Student: The target is a SnoaL-like domain-containing protein from a Chromatiales bacterium: MMEADDDLNQVERDNESIAREFNAVWSARDCDHLLTLLADDVRYMVYEGGPEYVGPAAVEGAVRPFMAKYKSIEFAIKRLQVIGPVVSHERTEHYYGPDGQLDTRFEVVGLLVIKAGKVVIWRDYSLPGATQLAGPLCTQK

The starting nanobody is: QVQLVESGGGLVQPGRSLRLSCAASGYDILMANTAWYRQAPGKQRELVASINFYGETNYADSVKGRFTISRDNGKNTVYLQMNSLKPEDTAVYYCNVDRTKYWGQGTQVTVSS

Folding the sequences together gives this model.
């Protein structure tokens, strides 16, 4: 196998590894580890037109209580592409409530921009019609 | 501890508008699944509108095109804009977040000619 003559291929491999680690720490509900992956000036947009969290402290304030609501979370990457600093990936997200039952599920396209080994941009886009919202306690058909 | 306080209800004539508010404390609604429910006398509580933490909205058929759910993350508040109100919209309106068992006292909306 010929070694790539530019650092771009190795940088892209590192960026893929960081993106996979990012998803794995979500499944582990490990906010402390998640924060180590973020640049000081990270910008996180949960959805287009929604709030933007700037910096690890703002991200922590949103994410830590969110992760604590669920007994378990499962992020599963379906497809992933890396072009330079940009990682685009398609994933499923499953969130299980304290009773261990599925609370909600999403199909998401995540966009990460990674510079110097840190996530500087994090944006998510959910797919229409794939989202399921369980109502309070008794929302079964 | 979680507190949800609904407000903005009142007595209005048909065709008018109201904006309901649900202010949360002790609970962060920034990444929450939030819903408005209503209950008319003698009827079961029904889902009116919902917004999930990714911002996708859903509405009961009876309110589509007239009601809009939204949230202001800076104020930790969820809104229900109710336009073109009809007598059948008369009910006590409740908000709920993330399927918690905590409900506010509700806010009465009465639409009468």
């Amino acid at each position: 196998m010929m070694e790539a003559d530019d650092d771009l291929n190795q940088v892209e491999r590192d960026n893929e590894s960081i993106a996979r680690e990012f998803n794995a720490v979500w499944s582990a509900r490990d906010c402390d580890h998640l924060l180590t992956l973020l640049a000081d000036d990270v910008r996180y947009m949960v959805y287009e037109g929604g709030p933007e969290y700037v910096g690890p402290a703002a991200v922590e304030g949103a994410v830590r209580p969110f992760m604590a609501k669920y007994k378990s979370i499962e992020f599963a990457i379906k497809r992933l592409q890396v072009i330079g600093p940009v990682v685009s990936h398609e994933r499923t997200e499953h969130y299980y409530g304290p009773d261990g039952q599925l609370d909600t599920r999403f199909e998401v396209v995540g966009l990460l921009v990674i510079k110097a080994g840190k996530v500087v941009i994090w944006r998510d886009y959910s797919l229409p019609g794939a989202t399921q919202l369980a109502g309070p306690l008794c929302t079964q058909k | 501890q979680v507190q949800l306080v609904e407000s903005g209800g009142g007595l209005v004539q048909p065709g008018r508008s109201l904006r309901l508010s649900c202010a949360a404390s002790g609970y962060d609604i920034l990444m929450a699944n939030t819903a408005w429910y209503r209950q008319a006398p003698g009827k079961q509580r029904e889902l009116v509108a919902s917004i999930n933490f990714y911002g996708e909205t859903n509405y009961a058929d009876s309110v589509k095109g007239r009601f809009t759910i939204s949230r202001d993350n800076g104020k930790n508040t969820v809104y229900l804009q109710m336009n073109s109100l009809k007598p059948e919209d008369t009910a006590v309106y409740y908000c709920n977040v993330d399927r918690t068992k905590y409900w506010g006292q509700g806010t009465q909306v009465t639409v009468s000619s």

Where do they meet?

Tutor: The site spans the target's helical A62, F66 and K69, strand residues including E93, F106, V108, D124 and S126, and nearby loops. The binder's CDR2 lies against those strands, CDR1 meets the helical patch, and CDR3 forms salt bridges. Every structure and outcome here is a computed prediction, with nothing measured in an assay. Numbering runs sequentially along each chain, without antibody conventions.

Student: If the first step swaps N33L, is the predicted binder stronger or weaker?

Tutor: Much weaker. In CDR1, N33 rests against target L133. Leucine might seem a natural partner, but the variant has no reliable docked structure, and the old contact doesn't explain why.

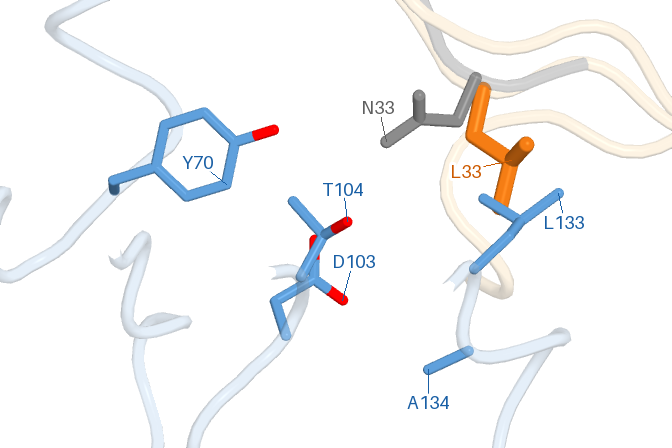
N33L is laid onto the earlier pose near target Y70, D103 and L133, with the old side chain gray, the new one orange and target residues blue. In every panel, a dashed line is a polar contact in that particular model; some don't hold up in repeat predictions, and the text doesn't count them.

Student: Does Y54N lose predicted affinity?

Tutor: Yes, heavily. Y54, in CDR2, fits among target V46, E93, F106, V108, D124 and S126 and hydrogen-bonds to E93. Asparagine probably cannot fill that space, and the complex becomes uncertain.

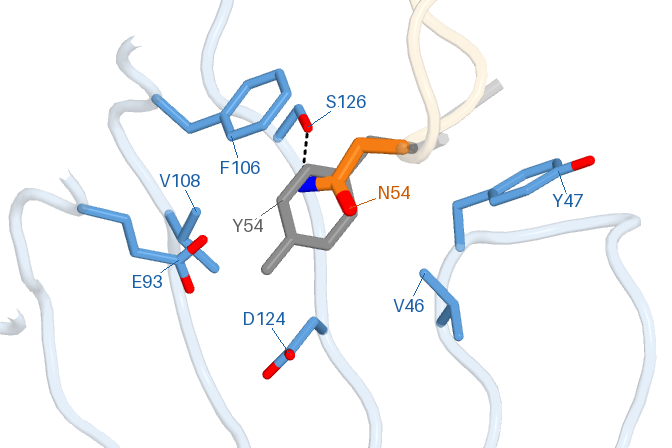
Y54N is shown with target V46, E93, F106 and D124.

Student: Is Y54M with G55R predicted to be stronger than the incumbent, our best design so far?

Tutor: No, far weaker, with no dependable placement. Methionine lacks the ring and hydroxyl, while arginine adds bulk where CDR2's G55 only grazes target Y47. Either could be responsible.

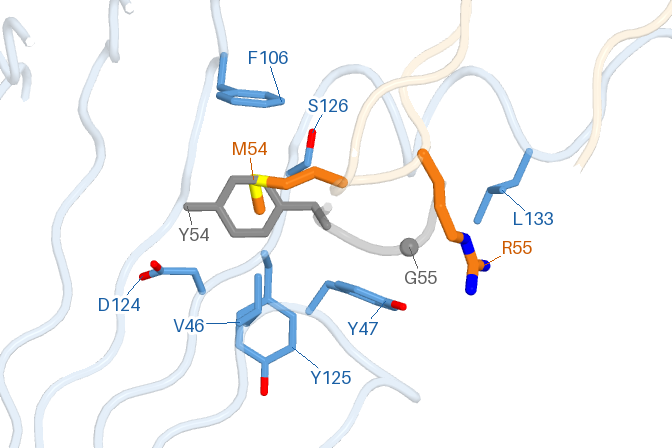
Y54M and G55R appear with target V46, Y47, F106 and D124.

Student: Is G55E with R99E expected to be a better binder?

Tutor: No, a much poorer one, without a trustworthy pose. CDR3's R99 salt-bridges to target D103 and touches A134. Glutamate could repel D103, although the lost glycine may also matter.

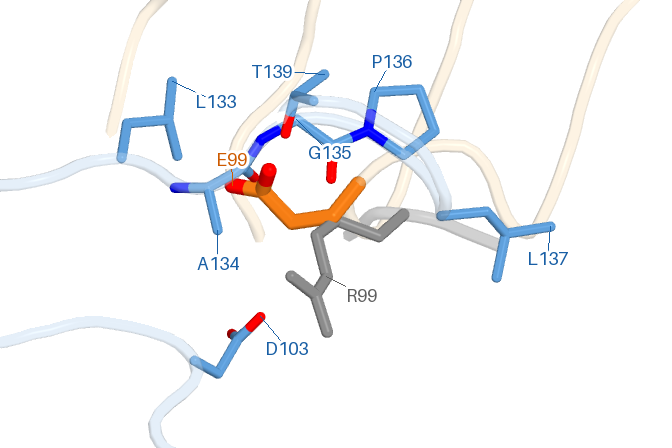
R99E is overlaid on the earlier pose beside target D103, A134 and P136.

Student: With Y54F and G55S, would you predict stronger or weaker binding?

Tutor: Far weaker, and the binder's position is unresolved. Phenylalanine keeps the ring but lacks the hydroxyl for bonding to target E93. Since G55 changes too, this doesn't isolate the hydroxyl's worth.

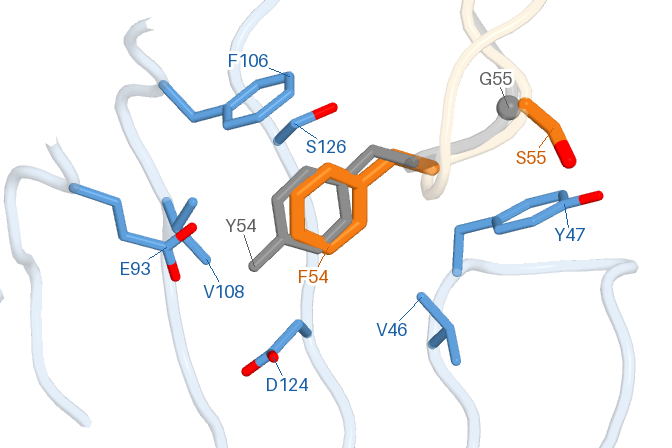
Y54F and G55S are laid onto the earlier pose near target Y47, E93 and F106.

Student: Does Y27R with D98L cost predicted affinity?

Tutor: Yes, a great deal, and no convincing complex emerges. CDR1's Y27 and CDR3's D98 both touch target K69, D98 through a salt bridge. The swaps remove a negative charge and add a positive one, which plausibly suits the lysine badly.

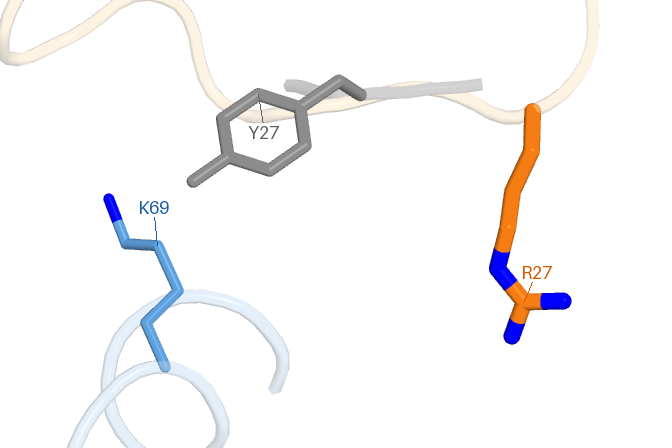
Y27R is overlaid on the earlier pose beside target K69.

Student: Is L30I with Y54W modelled as stronger than the incumbent?

Tutor: No, much weaker, with uncertain docking. L30, in CDR1, just brushes target Y53. Tryptophan may be too large for the binder's Y54 site and lacks its hydroxyl, but the swaps aren't separated.

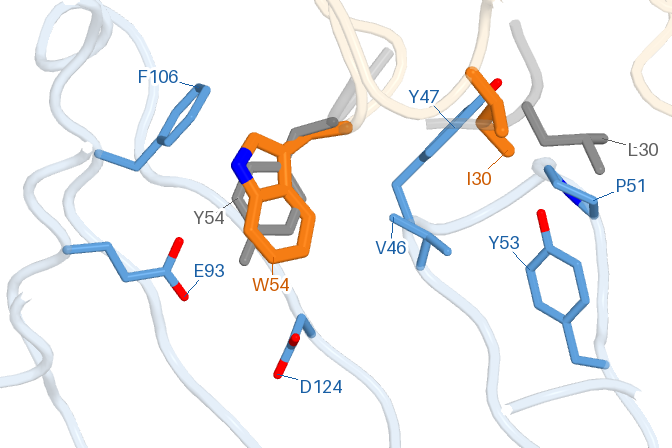
Y54W and L30I are laid onto the earlier pose near target P51, Y53, E93 and F106.

Student: Does N52R make a better binder in the predictions?

Tutor: No, a far poorer one. CDR2's N52 sits against target F106. A long, charged arginine may not fit there, though no reliable structure shows what happens.

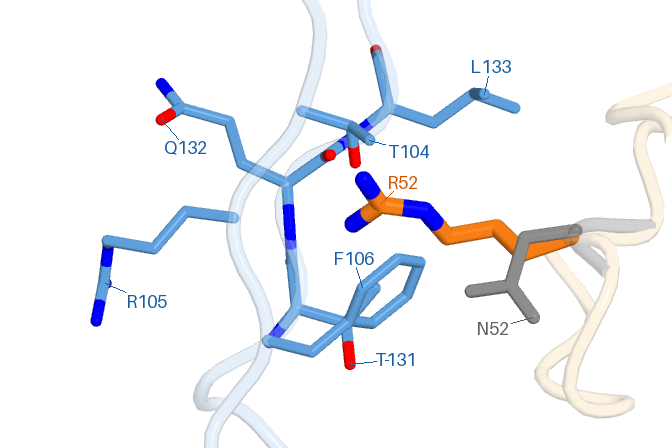
N52R is overlaid on the earlier pose near target F106, T131 and L133.

Student: And D98L alone: stronger or weaker, as computed?

Tutor: Much weaker, again without a settled pose. Leucine cannot make the salt bridge to target K69, which is the likely reason. So this swap does harm even without Y27R.

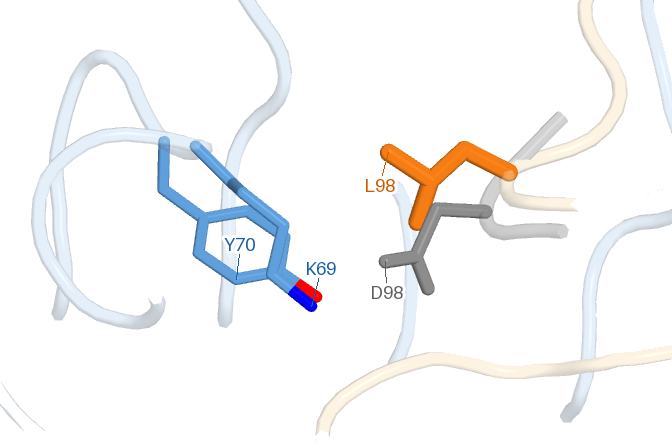
D98L is laid onto the earlier pose beside target K69 and Y70.

Student: Does D28E with Y54P lose modelled affinity?

Tutor: Yes, sharply, and the binder can't be placed with confidence. CDR1's D28 only skims target A62, and glutamate keeps its charge. Proline removes the aromatic ring and constrains CDR2, making it the likelier cause.

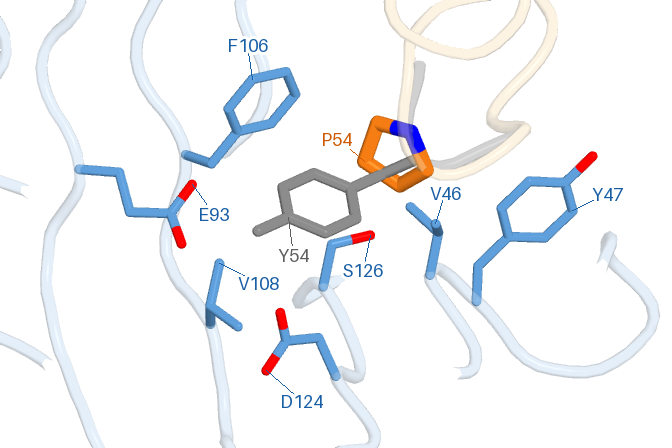
Y54P is overlaid on the earlier pose among target V46, E93, F106 and V108.

Student: Is T100D predicted to be stronger than the incumbent?

Tutor: Yes, much stronger, and it becomes the incumbent. Neither threonine nor aspartate at this CDR3 position keeps steady contact with the target. Elsewhere, binder D28 gains a hydrogen bond to target Y53, and binder M31 now touches that tyrosine. Binder F53 trades target Y95 for V46, and R99 leaves target A134. The effect seems indirect, and the contacts don't reveal its cause.

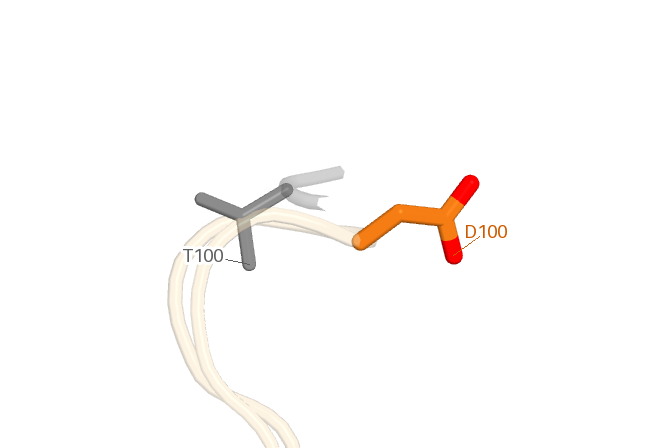
T100D is shown with no target residue close enough to draw.

Student: Building on T100D, is L30I with R99P a better binder by prediction?

Tutor: No, far poorer. Either side chain at 30 touches target P51. Proline at 99 still meets target P136 but loses the salt bridge and backbone hydrogen bond to D103, plausibly the main cost. Binder Y27 gains contact with target K69, while framework N73 loses its hold on target G49 and G50.

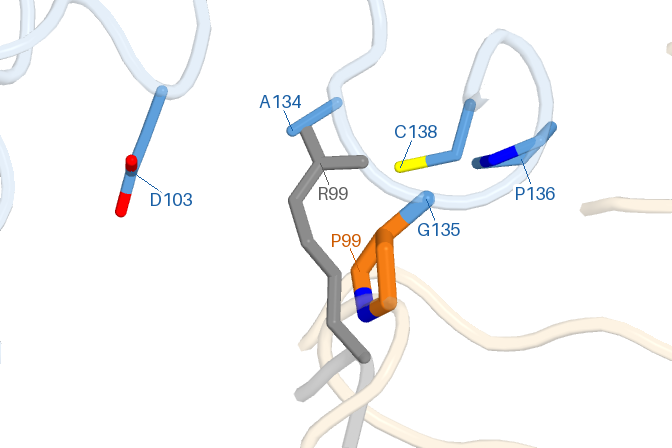
R99P appears with target D103, A134 and P136.

Student: If E56Q and N58K are made, is binding expected to be stronger or weaker?

Tutor: Stronger, so both CDR2 swaps join T100D in the incumbent. Glutamine keeps the hydrogen bond to target S126, adds one to the backbone of L127 and leans on T131. Its amide can donate to a backbone carbonyl, which a charged glutamate cannot. Position 58 has no lasting contact before or after, and binder F53 shifts from target V46 back to Y95. Q56 offers the visible explanation, but neither swap is tested alone.

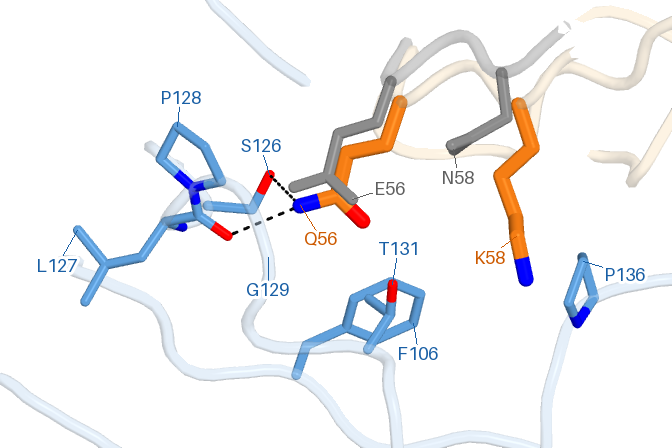
E56Q and N58K are shown with target S126, L127 and T131.

Student: Does R99Y lose predicted affinity?

Tutor: Yes, it falls below the incumbent. Arginine salt-bridges to target D103 and hydrogen-bonds to the backbones of D103 and P136. Tyrosine merely lies against those residues, suggesting that bulk cannot replace the charge and bonds.

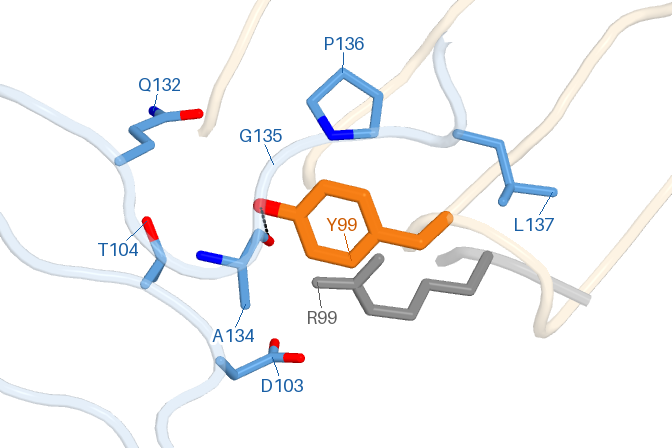
R99Y appears beside target D103 and P136.

Student: Is A32S with Y54N computed to be stronger than the incumbent?

Tutor: No, far weaker. In CDR1, serine turns A32's faint contact with target K69 into a hydrogen bond. Asparagine touches target F106 and bonds to S126, but gives up V46, E93, V108 and D124. Binder Q56 also loses its bond to target S126, as does framework R71 to target Y47. The new bonds apparently cannot make up for the tyrosine.

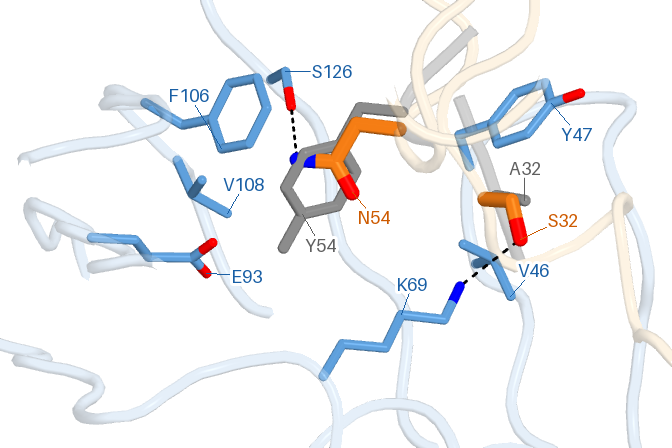
Y54N and A32S are shown with target K69, E93, F106 and S126.

Student: Would M31P with G55P be modelled as a better binder?

Tutor: No, much poorer, with no credible pose. CDR1's M31 nestles among target V46, Y53, A62 and F66, and its backbone hydrogen-bonds to K69. Proline would offer less hydrophobic reach there and could distort CDR2 at 55. The blame can't be divided.

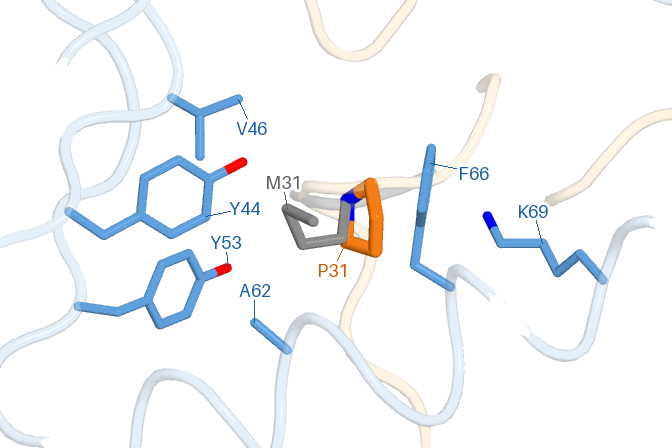
M31P is laid onto the earlier pose among target V46, Y53, A62 and F66.

Student: With Y54P alone, is predicted binding stronger or weaker?

Tutor: Far weaker, and the docking is unreliable. Proline can neither span the tyrosine's site nor hydrogen-bond to target E93, which probably explains why it needs no second swap to do damage.

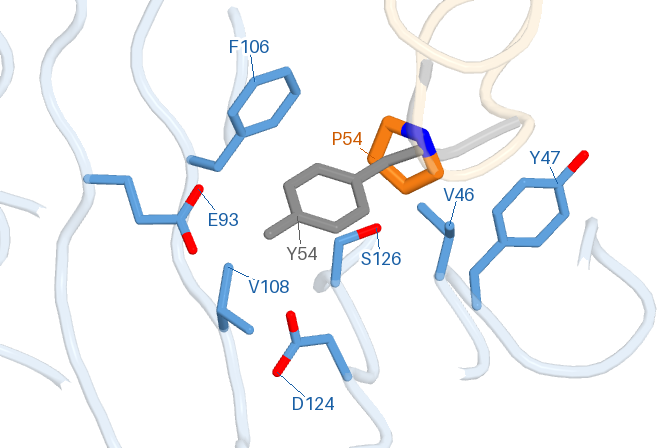
Y54P is overlaid on the earlier pose near target E93, F106, D124 and S126.

Student: Which design is best overall?

Tutor: The one carrying E56Q, N58K and T100D. It is predicted to bind far better than the start, though its modelled interface is only moderately certain. Its sequence is: QVQLVESGGGLVQPGRSLRLSCAASGYDILMANTAWYRQAPGKQRELVASINFYGQTKYADSVKGRFTISRDNGKNTVYLQMNSLKPEDTAVYYCNVDRDKYWGQGTQVTVSS

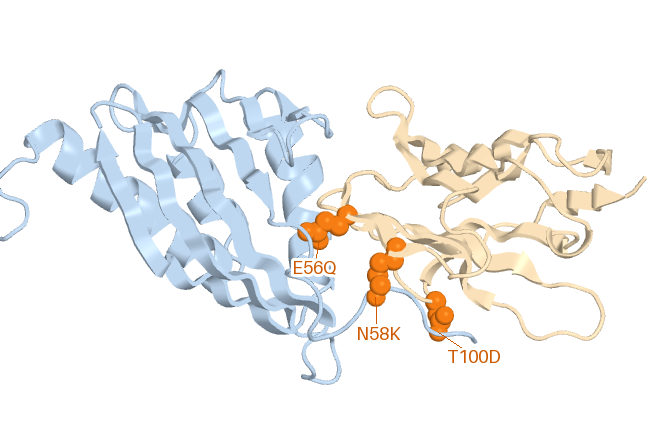
The whole final complex shows the target in pale blue, the binder in pale orange and the side chains that differ from the start as orange spheres.

Student: So what does this target want from a binder?

Tutor: The predictions favor tyrosine at binder position 54, filling the space by target V46, F106 and V108 while bonding to E93. Every variant replacing it fares far worse. They also favor complementary charges in CDR3: D98 for target K69 and R99 for target D103.

Around these, the best model has hydrophobic M31 and F53 against target F66, with compact N33 and N52 against target L137 and F106 respectively. Aspartate is favored at 100, despite making no steady contact. So is glutamine at 56, bonding to target S126 and L127, though the evidence covers it only together with K58.

The predictions argue against breaking either salt bridge, putting leucine at 33 or arginine at 52, and introducing proline into these loops. Keeping G55 looks prudent too, although it is only ever swapped alongside another residue.